# Binding around a tyrosine on a helix-turn-helix regulator

A tyrosine marked the binding site on this helix-turn-helix transcriptional regulator from Chloroflexota. It followed two arginines in a loop, beside a largely nonpolar surface formed by strands and helices. A 93-residue minibinder met the site with two helices and the aspartate-rich loop between them.

Target sequence: MILKNRLAELMAEYGRKTGNRLTQDDLSQETKVAQSTISAYVTNKVRRYDARIVETFLEFFGCNVTEFFVLDEGIAEDRQDEENGHRPQRVSQGQNA

Starting binder: SDDDDDEEILRLLRKQMLILLKIIKNNLDDDDDDDDDDDDDDDDDDNIKWFIKKFQELVEEYKKRAKKEEAQEKVQRYEKIFLDYVEKLMKKR

Predicted complex (target, then binder):
Amino acid sequence: MILKNRLAELMAEYGRKTGNRLTQDDLSQETKVAQSTISAYVTNKVRRYDARIVETFLEFFGCNVTEFFVLDEGIAEDRQDEENGHRPQRVSQGQNA
Amino acid sequence: SDDDDDEEILRLLRKQMLILLKIIKNNLDDDDDDDDDDDDDDDDDDNIKWFIKKFQELVEEYKKRAKKEEAQEKVQRYEKIFLDYVEKLMKKR
Repeated sequence: MILKNRLAELMAEYGRKTGNRLTQDDLSQETKVAQSTISAYVTNKVRRYDARIVETFLEFFGCNVTEFFVLDEGIAEDRQDEENGHRPQRVSQGQNA
Repeated sequence: SDDDDDEEILRLLRKQMLILLKIIKNNLDDDDDDDDDDDDDDDDDDNIKWFIKKFQELVEEYKKRAKKEEAQEKVQRYEKIFLDYVEKLMKKR
């Protein structure tokens, strides 16, 4: 399990919701967090999370800490999605079998 | 079932506990690149307190989401487990 943040995903969701892409420079201007810090978050190179910086991002995106951090292996999680997508050709009980 | 729903809540909270413990552990690591150590007791304590508060808030939220009283009690026990771990991490300093 690898600790990662979801800043990149939150930025993408924000862009989708607003119709305008949110760049790292845009976020830096809006939050007053240095762009180099935002890049380190986006690339998951942060070793020590500063609560002030994290809180700033939570406030900007309107989310809480459960939406900001994940434990992930990445590829293993994707494989579970593929399995679910593949396959039940089973009879569905829900309708009238 | 209610049991399956409550087990998912417990699984999610356990993940958040592990996340927040890793964050706190990393704050307590002896990295030598922390240039602001002049008053580092204050900065580290505030940082750690904020993350502790976030987990305590999650405990209260997930306790409300749990459907069975047994699951609510288990959720509440995660707060004690978390605080015991934080105490151990702080004593290693």

All structures and effects on binding were computed, not measured, and may be mistaken. Each trial was made from, and compared with, the best design up to that point, called the parent sequence.

## The two helices and the nonpolar surface

The first trial, Q16W/D30K, changed a helix 1 glutamine that rested against target T66 and a loop aspartate with no lasting partner. It was predicted to boost binding and became the parent sequence. W16 spread across target V65, T66 and F69, while K30 only grazed target R48. Binder W50 and K54 also reached target V65. The broad indole plausibly buried more nonpolar surface, although this trial did not separate the two changes.

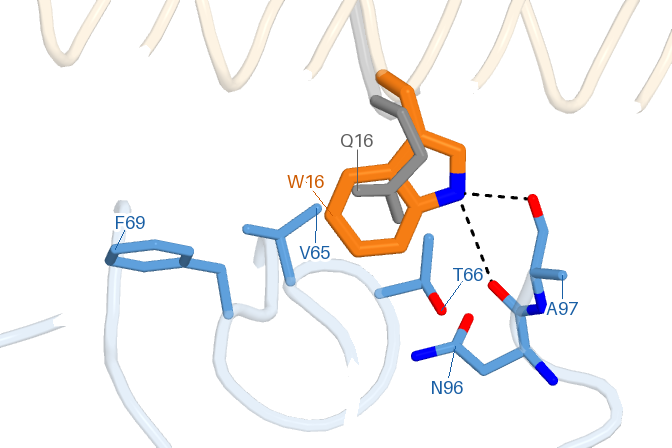
Q16W beside target V65, T66 and F69, with the old side chain in gray, the new one in orange and target residues in blue. These views use one predicted model apiece and draw its polar contacts as dashes; the text follows the consensus of the predictions, so the two can differ.

On helix 2, F51M replaced a ring that lay against target Y49, A51 and F69. This was predicted to diminish binding greatly and was dropped. The methionine held no consistent contact, the binder shifted, and its N47 no longer rested on target D50. A flexible chain, though nonpolar, apparently could not stand in for the flat ring.

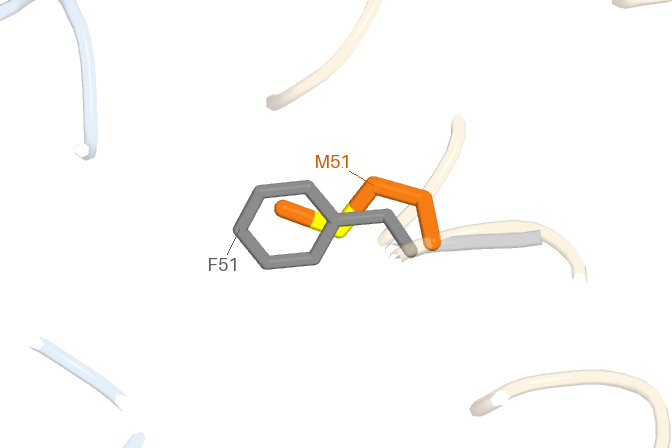
F51M, with the old binder laid onto the new pose and no target residue near enough to draw.

I23R/N26Q altered two helix 1 residues: the isoleucine touched target L3, Y49 and F69, and the asparagine hydrogen-bonded to the backbone of target R47. The pair was predicted to be strongly deleterious and was set aside. The complex could not be modelled reliably, leaving the new contacts unknown. A charge among nonpolar side chains was a likely cost, but the longer glutamine may also have mattered.

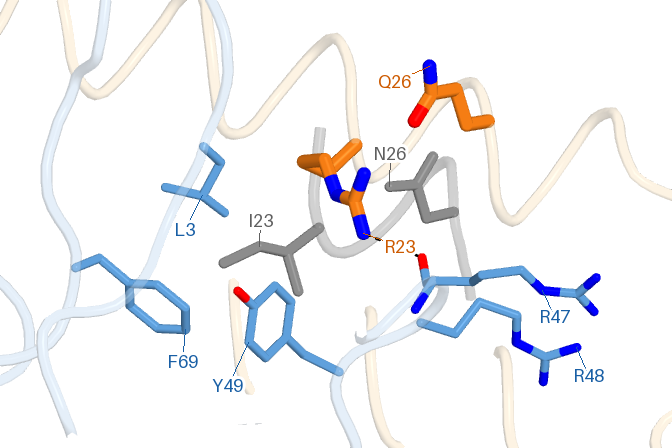
I23R/N26Q with target L3, R47, R48, Y49 and F69.

F51L/Y62G replaced the ring facing target Y49, A51 and F69, along with a helix 2 tyrosine that did not engage the target. Binding was predicted to diminish sharply, so the parent sequence stayed. The binder moved, and neither new residue kept hold of the target. Losing the ring could have loosened the interface, and glycine could have destabilized the helix.

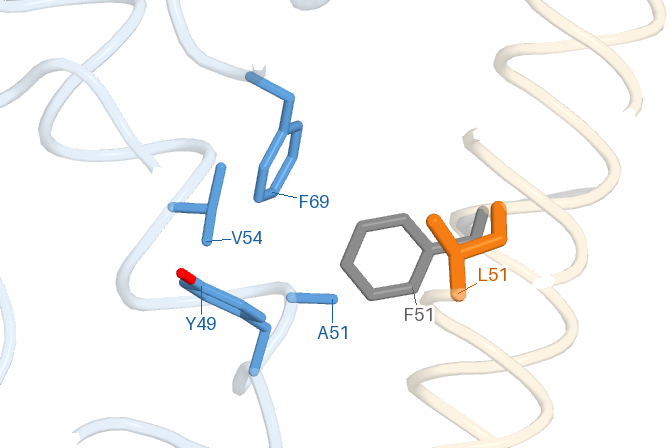
F51L with target Y49, A51, V54 and F69.

F51L was then tried alone, at the same contact with target Y49, A51 and F69. It was predicted to be strongly deleterious even without Y62G, and was discarded. The leucine found no lasting partner, and the binder shifted. Together with the methionine result, this suggested that the position needed the size and shape of phenylalanine as well as its hydrophobicity.

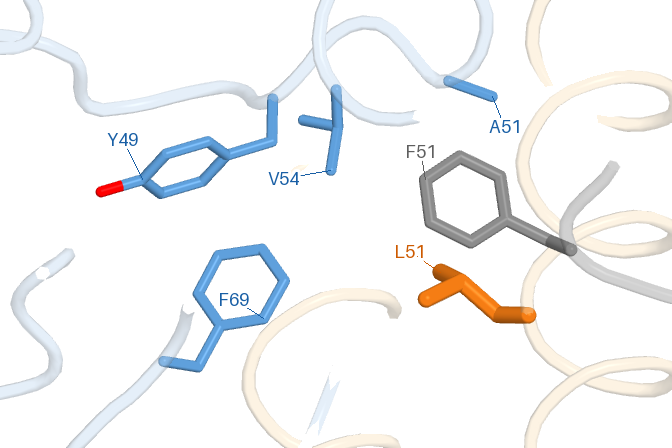
F51L beside target Y49, A51, V54 and F69.

## The acidic loop and its flanking helices

D39F changed a binder loop aspartate that had no regular contact with the target. It was predicted to be beneficial and was carried forward. The binder settled differently, with both F39 and N27 against target R48. An aromatic face can lie along an arginine's aliphatic stem or flat guanidinium group, which may explain why it was worth giving up a negative charge.

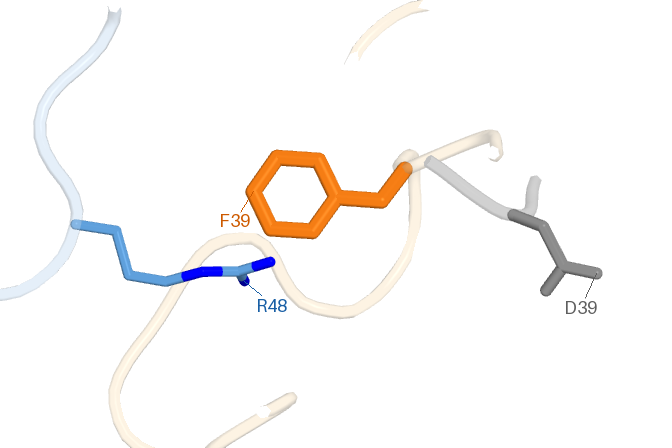
D39F beside target R48.

W16S exchanged the helix 1 indole covering target V65, T66 and F69 for a small polar group. The change was predicted to diminish binding, and tryptophan stayed. Serine merely brushed target T66, while binder F51 lost target F69 and binder L58 lost target T66. Contacts gained elsewhere did not appear to compensate. This single change supported the idea that W16 had contributed to the first trial's gain.

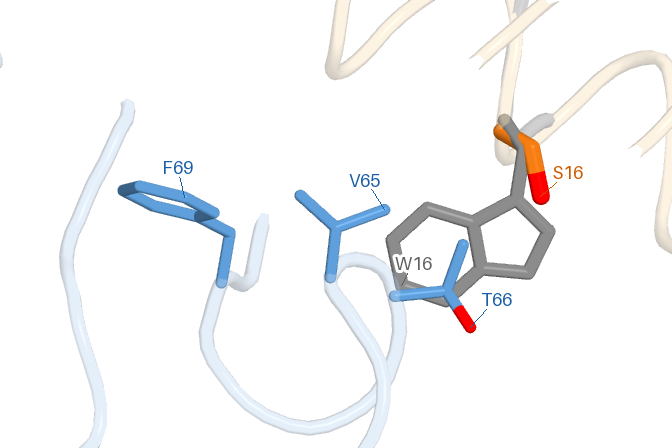
W16S with target V65, T66 and F69.

In I19E/I23W, the first isoleucine had leaned on target L71 and the second on target L3 and F69. The variant was predicted to diminish binding severely and was not kept. No dependable bound arrangement emerged. Glutamate may have been costly to bury against the nonpolar strands, tryptophan may have been too bulky, or both.

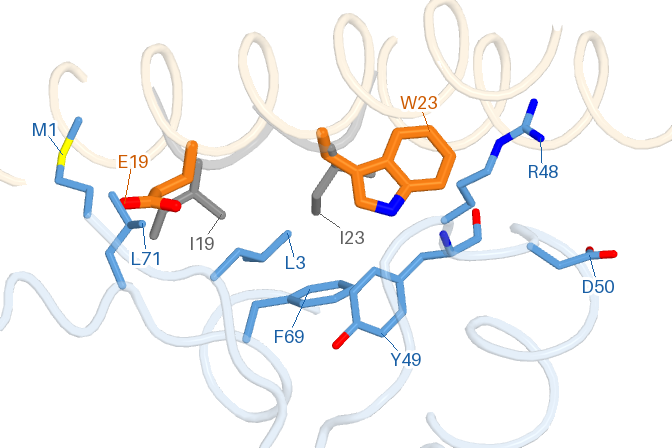
I19E/I23W laid onto the earlier design's pose, with target L3, Y49, F69 and L71 among the residues drawn.

Further along helix 1, K22F/N26W replaced a lysine lying on target L3 and an asparagine that by now only skimmed target L3, R47 and R48. The combination was predicted to be highly deleterious, leaving the parent sequence in place. F22 still met target L3, and W26 hydrogen-bonded to the backbone of target R47. However, the binder shifted: its N27 lost a backbone hydrogen bond to target R48, and its W50 and K54 left target V65. Accommodating the two rings may have cost contacts across the site.

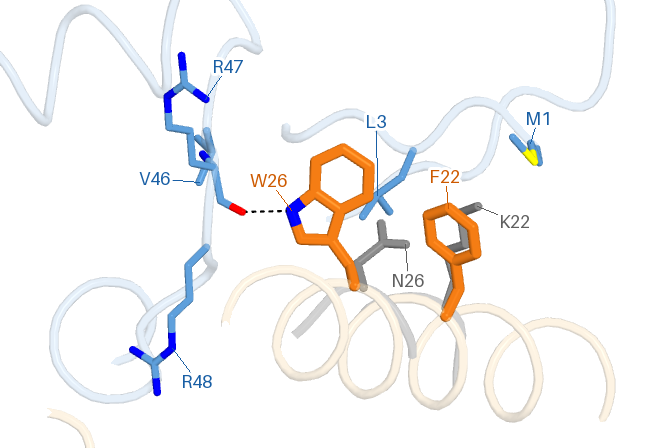
K22F/N26W with target M1, L3, V46, R47 and R48.

W50L changed the helix 2 tryptophan that spanned target A51, V54, E55, L58 and V65. It was predicted to diminish binding greatly and was dropped. Leucine reached only target A51 and R52, and the neighbouring binder F51 lost target F69. A new salt bridge from binder K54 to target E55 was apparently a poor trade for the indole's broad coverage.

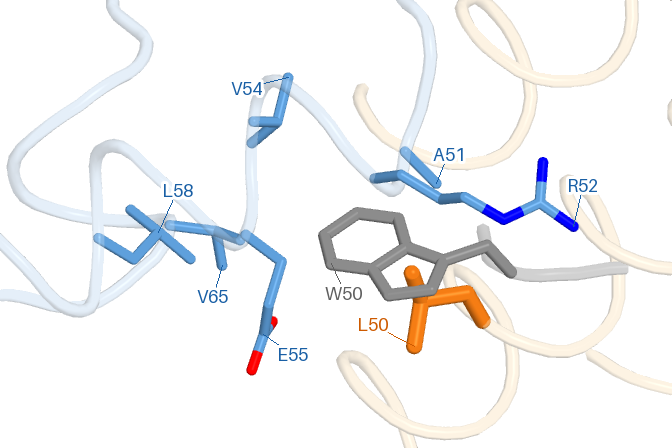
W50L with target A51, R52, V54, E55, L58 and V65.

## The arginine pair and the periphery

D44L altered an aspartate near the start of helix 2. It had formed a salt bridge with target R48 in the starting design but had no stable partner in the parent sequence. The change was predicted to boost binding and was adopted. Leucine had no stable partner either, although binder N47 moved its hydrogen bond from the backbone of target A51 to that of Y49. The contacts did not clearly explain the gain; less repulsion within the binder's acidic stretch was one possibility.

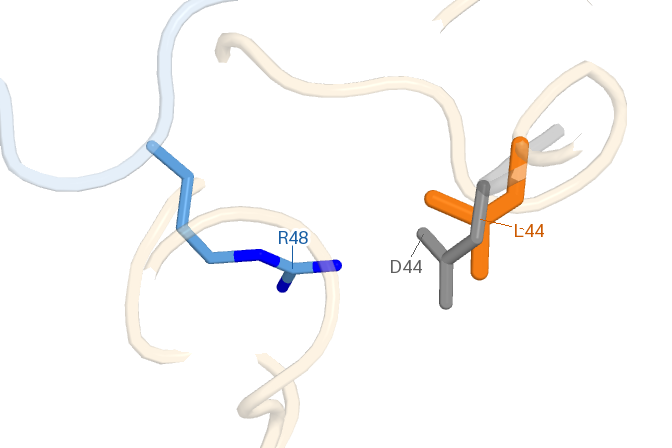
D44L with target R48.

D31E lengthened a loop side chain that lightly touched target R47. It was predicted to be neutral and was not retained. Glutamate made no persistent contact, while binder D29 gained a salt bridge to target R47 and binder N26 lost its backbone hydrogen bond to that arginine. These exchanges may have cancelled.

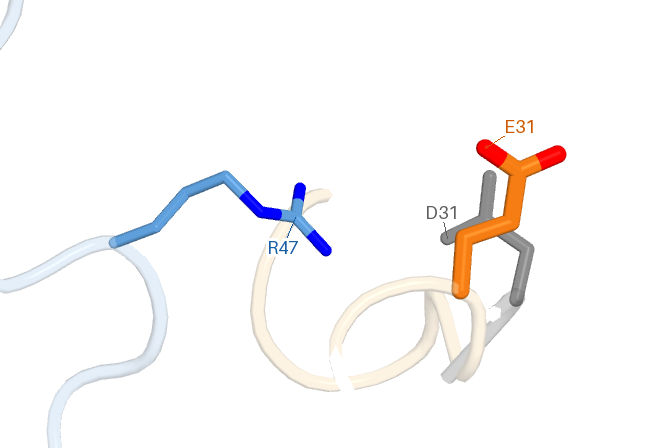
D31E with target R47.

On helix 1, L18K replaced a leucine that no longer held its original contact with target L71. The predicted effect was neutral, and the parent sequence stood. Lysine reached target L71 as the binder shifted. Binder D29 formed a salt bridge with target R47, but backbone hydrogen bonds from binder N26 and D29 to that arginine were lost, suggesting an even trade.

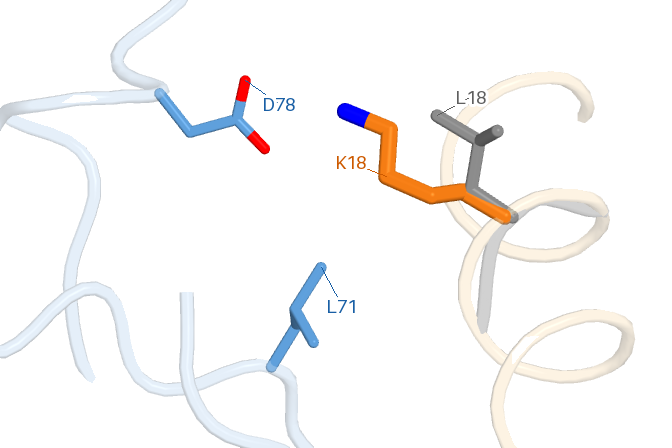
L18K with target L71 and D78, the old binder laid onto the new pose.

D32N removed the charge from a loop residue with no settled contact. This was predicted to be neutral and was not carried forward. N32 lay against target R47 and R48 and made a backbone hydrogen bond to R48, which also gained a salt bridge from binder D33. Binder N26, N27 and D29 lost their backbone hydrogen bonds to these arginines, which seemed simply to have swapped partners.

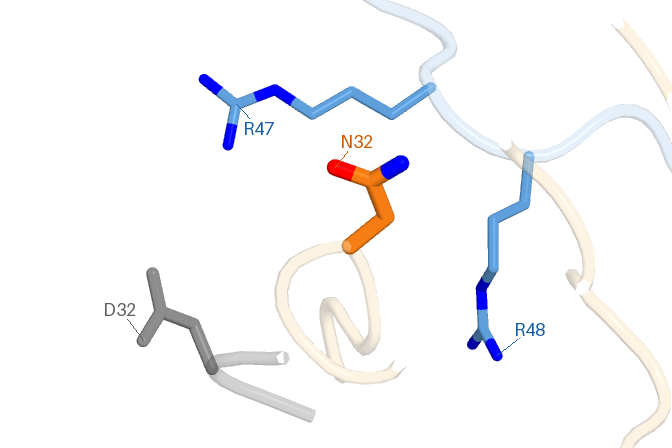
D32N with target R47 and R48, the old binder laid onto the new pose.

E70K reversed a charge on helix 3, at a position that did not engage the target. It was predicted to be neutral, so glutamate remained. Binder D29 gained a salt bridge to target R47, but the lysine itself was probably too remote to matter.

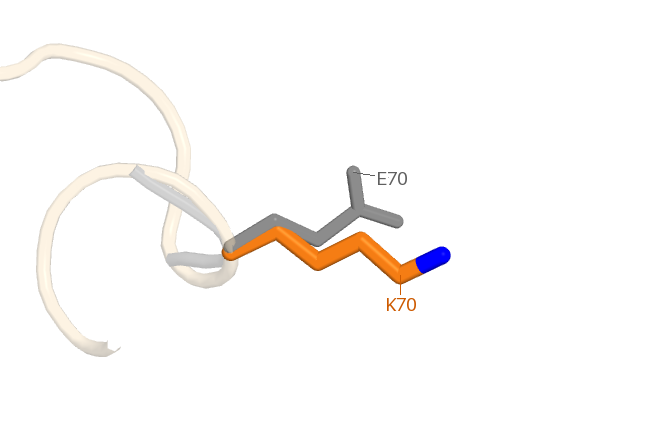
E70K, with the old binder laid onto the new pose and no target residue within drawing range.

## Helix 1 against the strands

L18K/I23L changed the unengaged leucine together with the isoleucine that sat on target L3 and F69. The pair was predicted to diminish binding and was not kept. K18 made no lasting contact, while L23 touched target L3, Y49 and F69. The binder shifted, hydrogen bonds around target R47 rearranged, and binder D38 lost its bond to target T37. Because L18K alone had been neutral, I23L was the likelier cause, at least in this combination. Moving a side-chain branch may have been enough to reseat the helix.

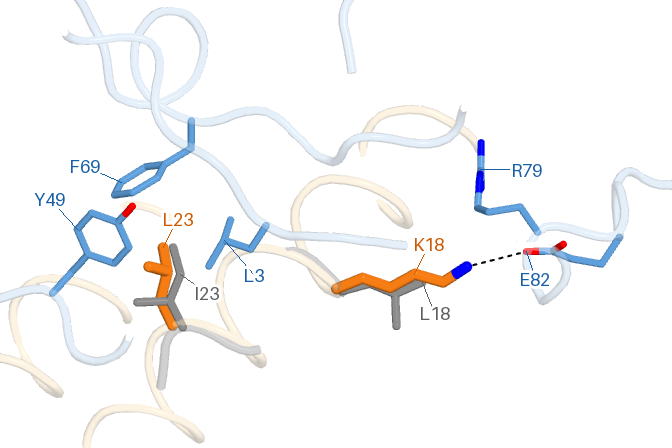
L18K/I23L with target L3, Y49, F69, R79 and E82, the old binder laid onto the new pose.

## The interface as a whole

The best design carried Q16W/D30K/D39F/D44L. Together these changes were predicted to boost binding greatly over the start, and the interface was modelled with confidence.

Final binder: SDDDDDEEILRLLRKWMLILLKIIKNNLDKDDDDDDDDFDDDDLDDNIKWFIKKFQELVEEYKKRAKKEEAQEKVQRYEKIFLDYVEKLMKKR

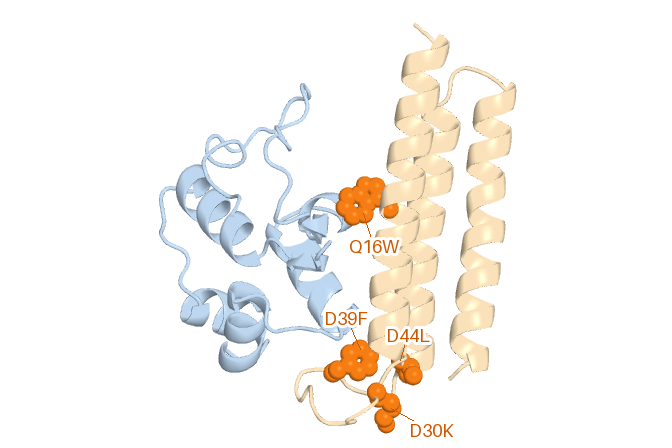
The final complex, with the target in pale blue, the binder in pale orange and side chains that differ from the start as orange spheres.

The predictions favored large aromatic residues on the target's nonpolar surface: binder W16 over target V65, T66 and F69, binder W50 across target A51, V54, E55, L58 and V65, and binder F51 against target A51 and F69. Every smaller replacement tried at these positions was deleterious. They also favored keeping binder I19 and I23 against the target's strands, and binder K22 and N26 nearby, though that evidence came from paired changes.

At the target's loop, the favored design set binder F39 against target R48, Y49 and D50, among hydrogen bonds from binder N26, N27 and N47 and a salt bridge from binder D41. Leucine was preferred to aspartate at binder position 44, whereas reshuffling polar contacts around the arginines brought no predicted gain. The changes to avoid, by these predictions, were shrinking the aromatic anchors and adding charge or bulk along the face of helix 1 formed by positions 19, 22, 23 and 26.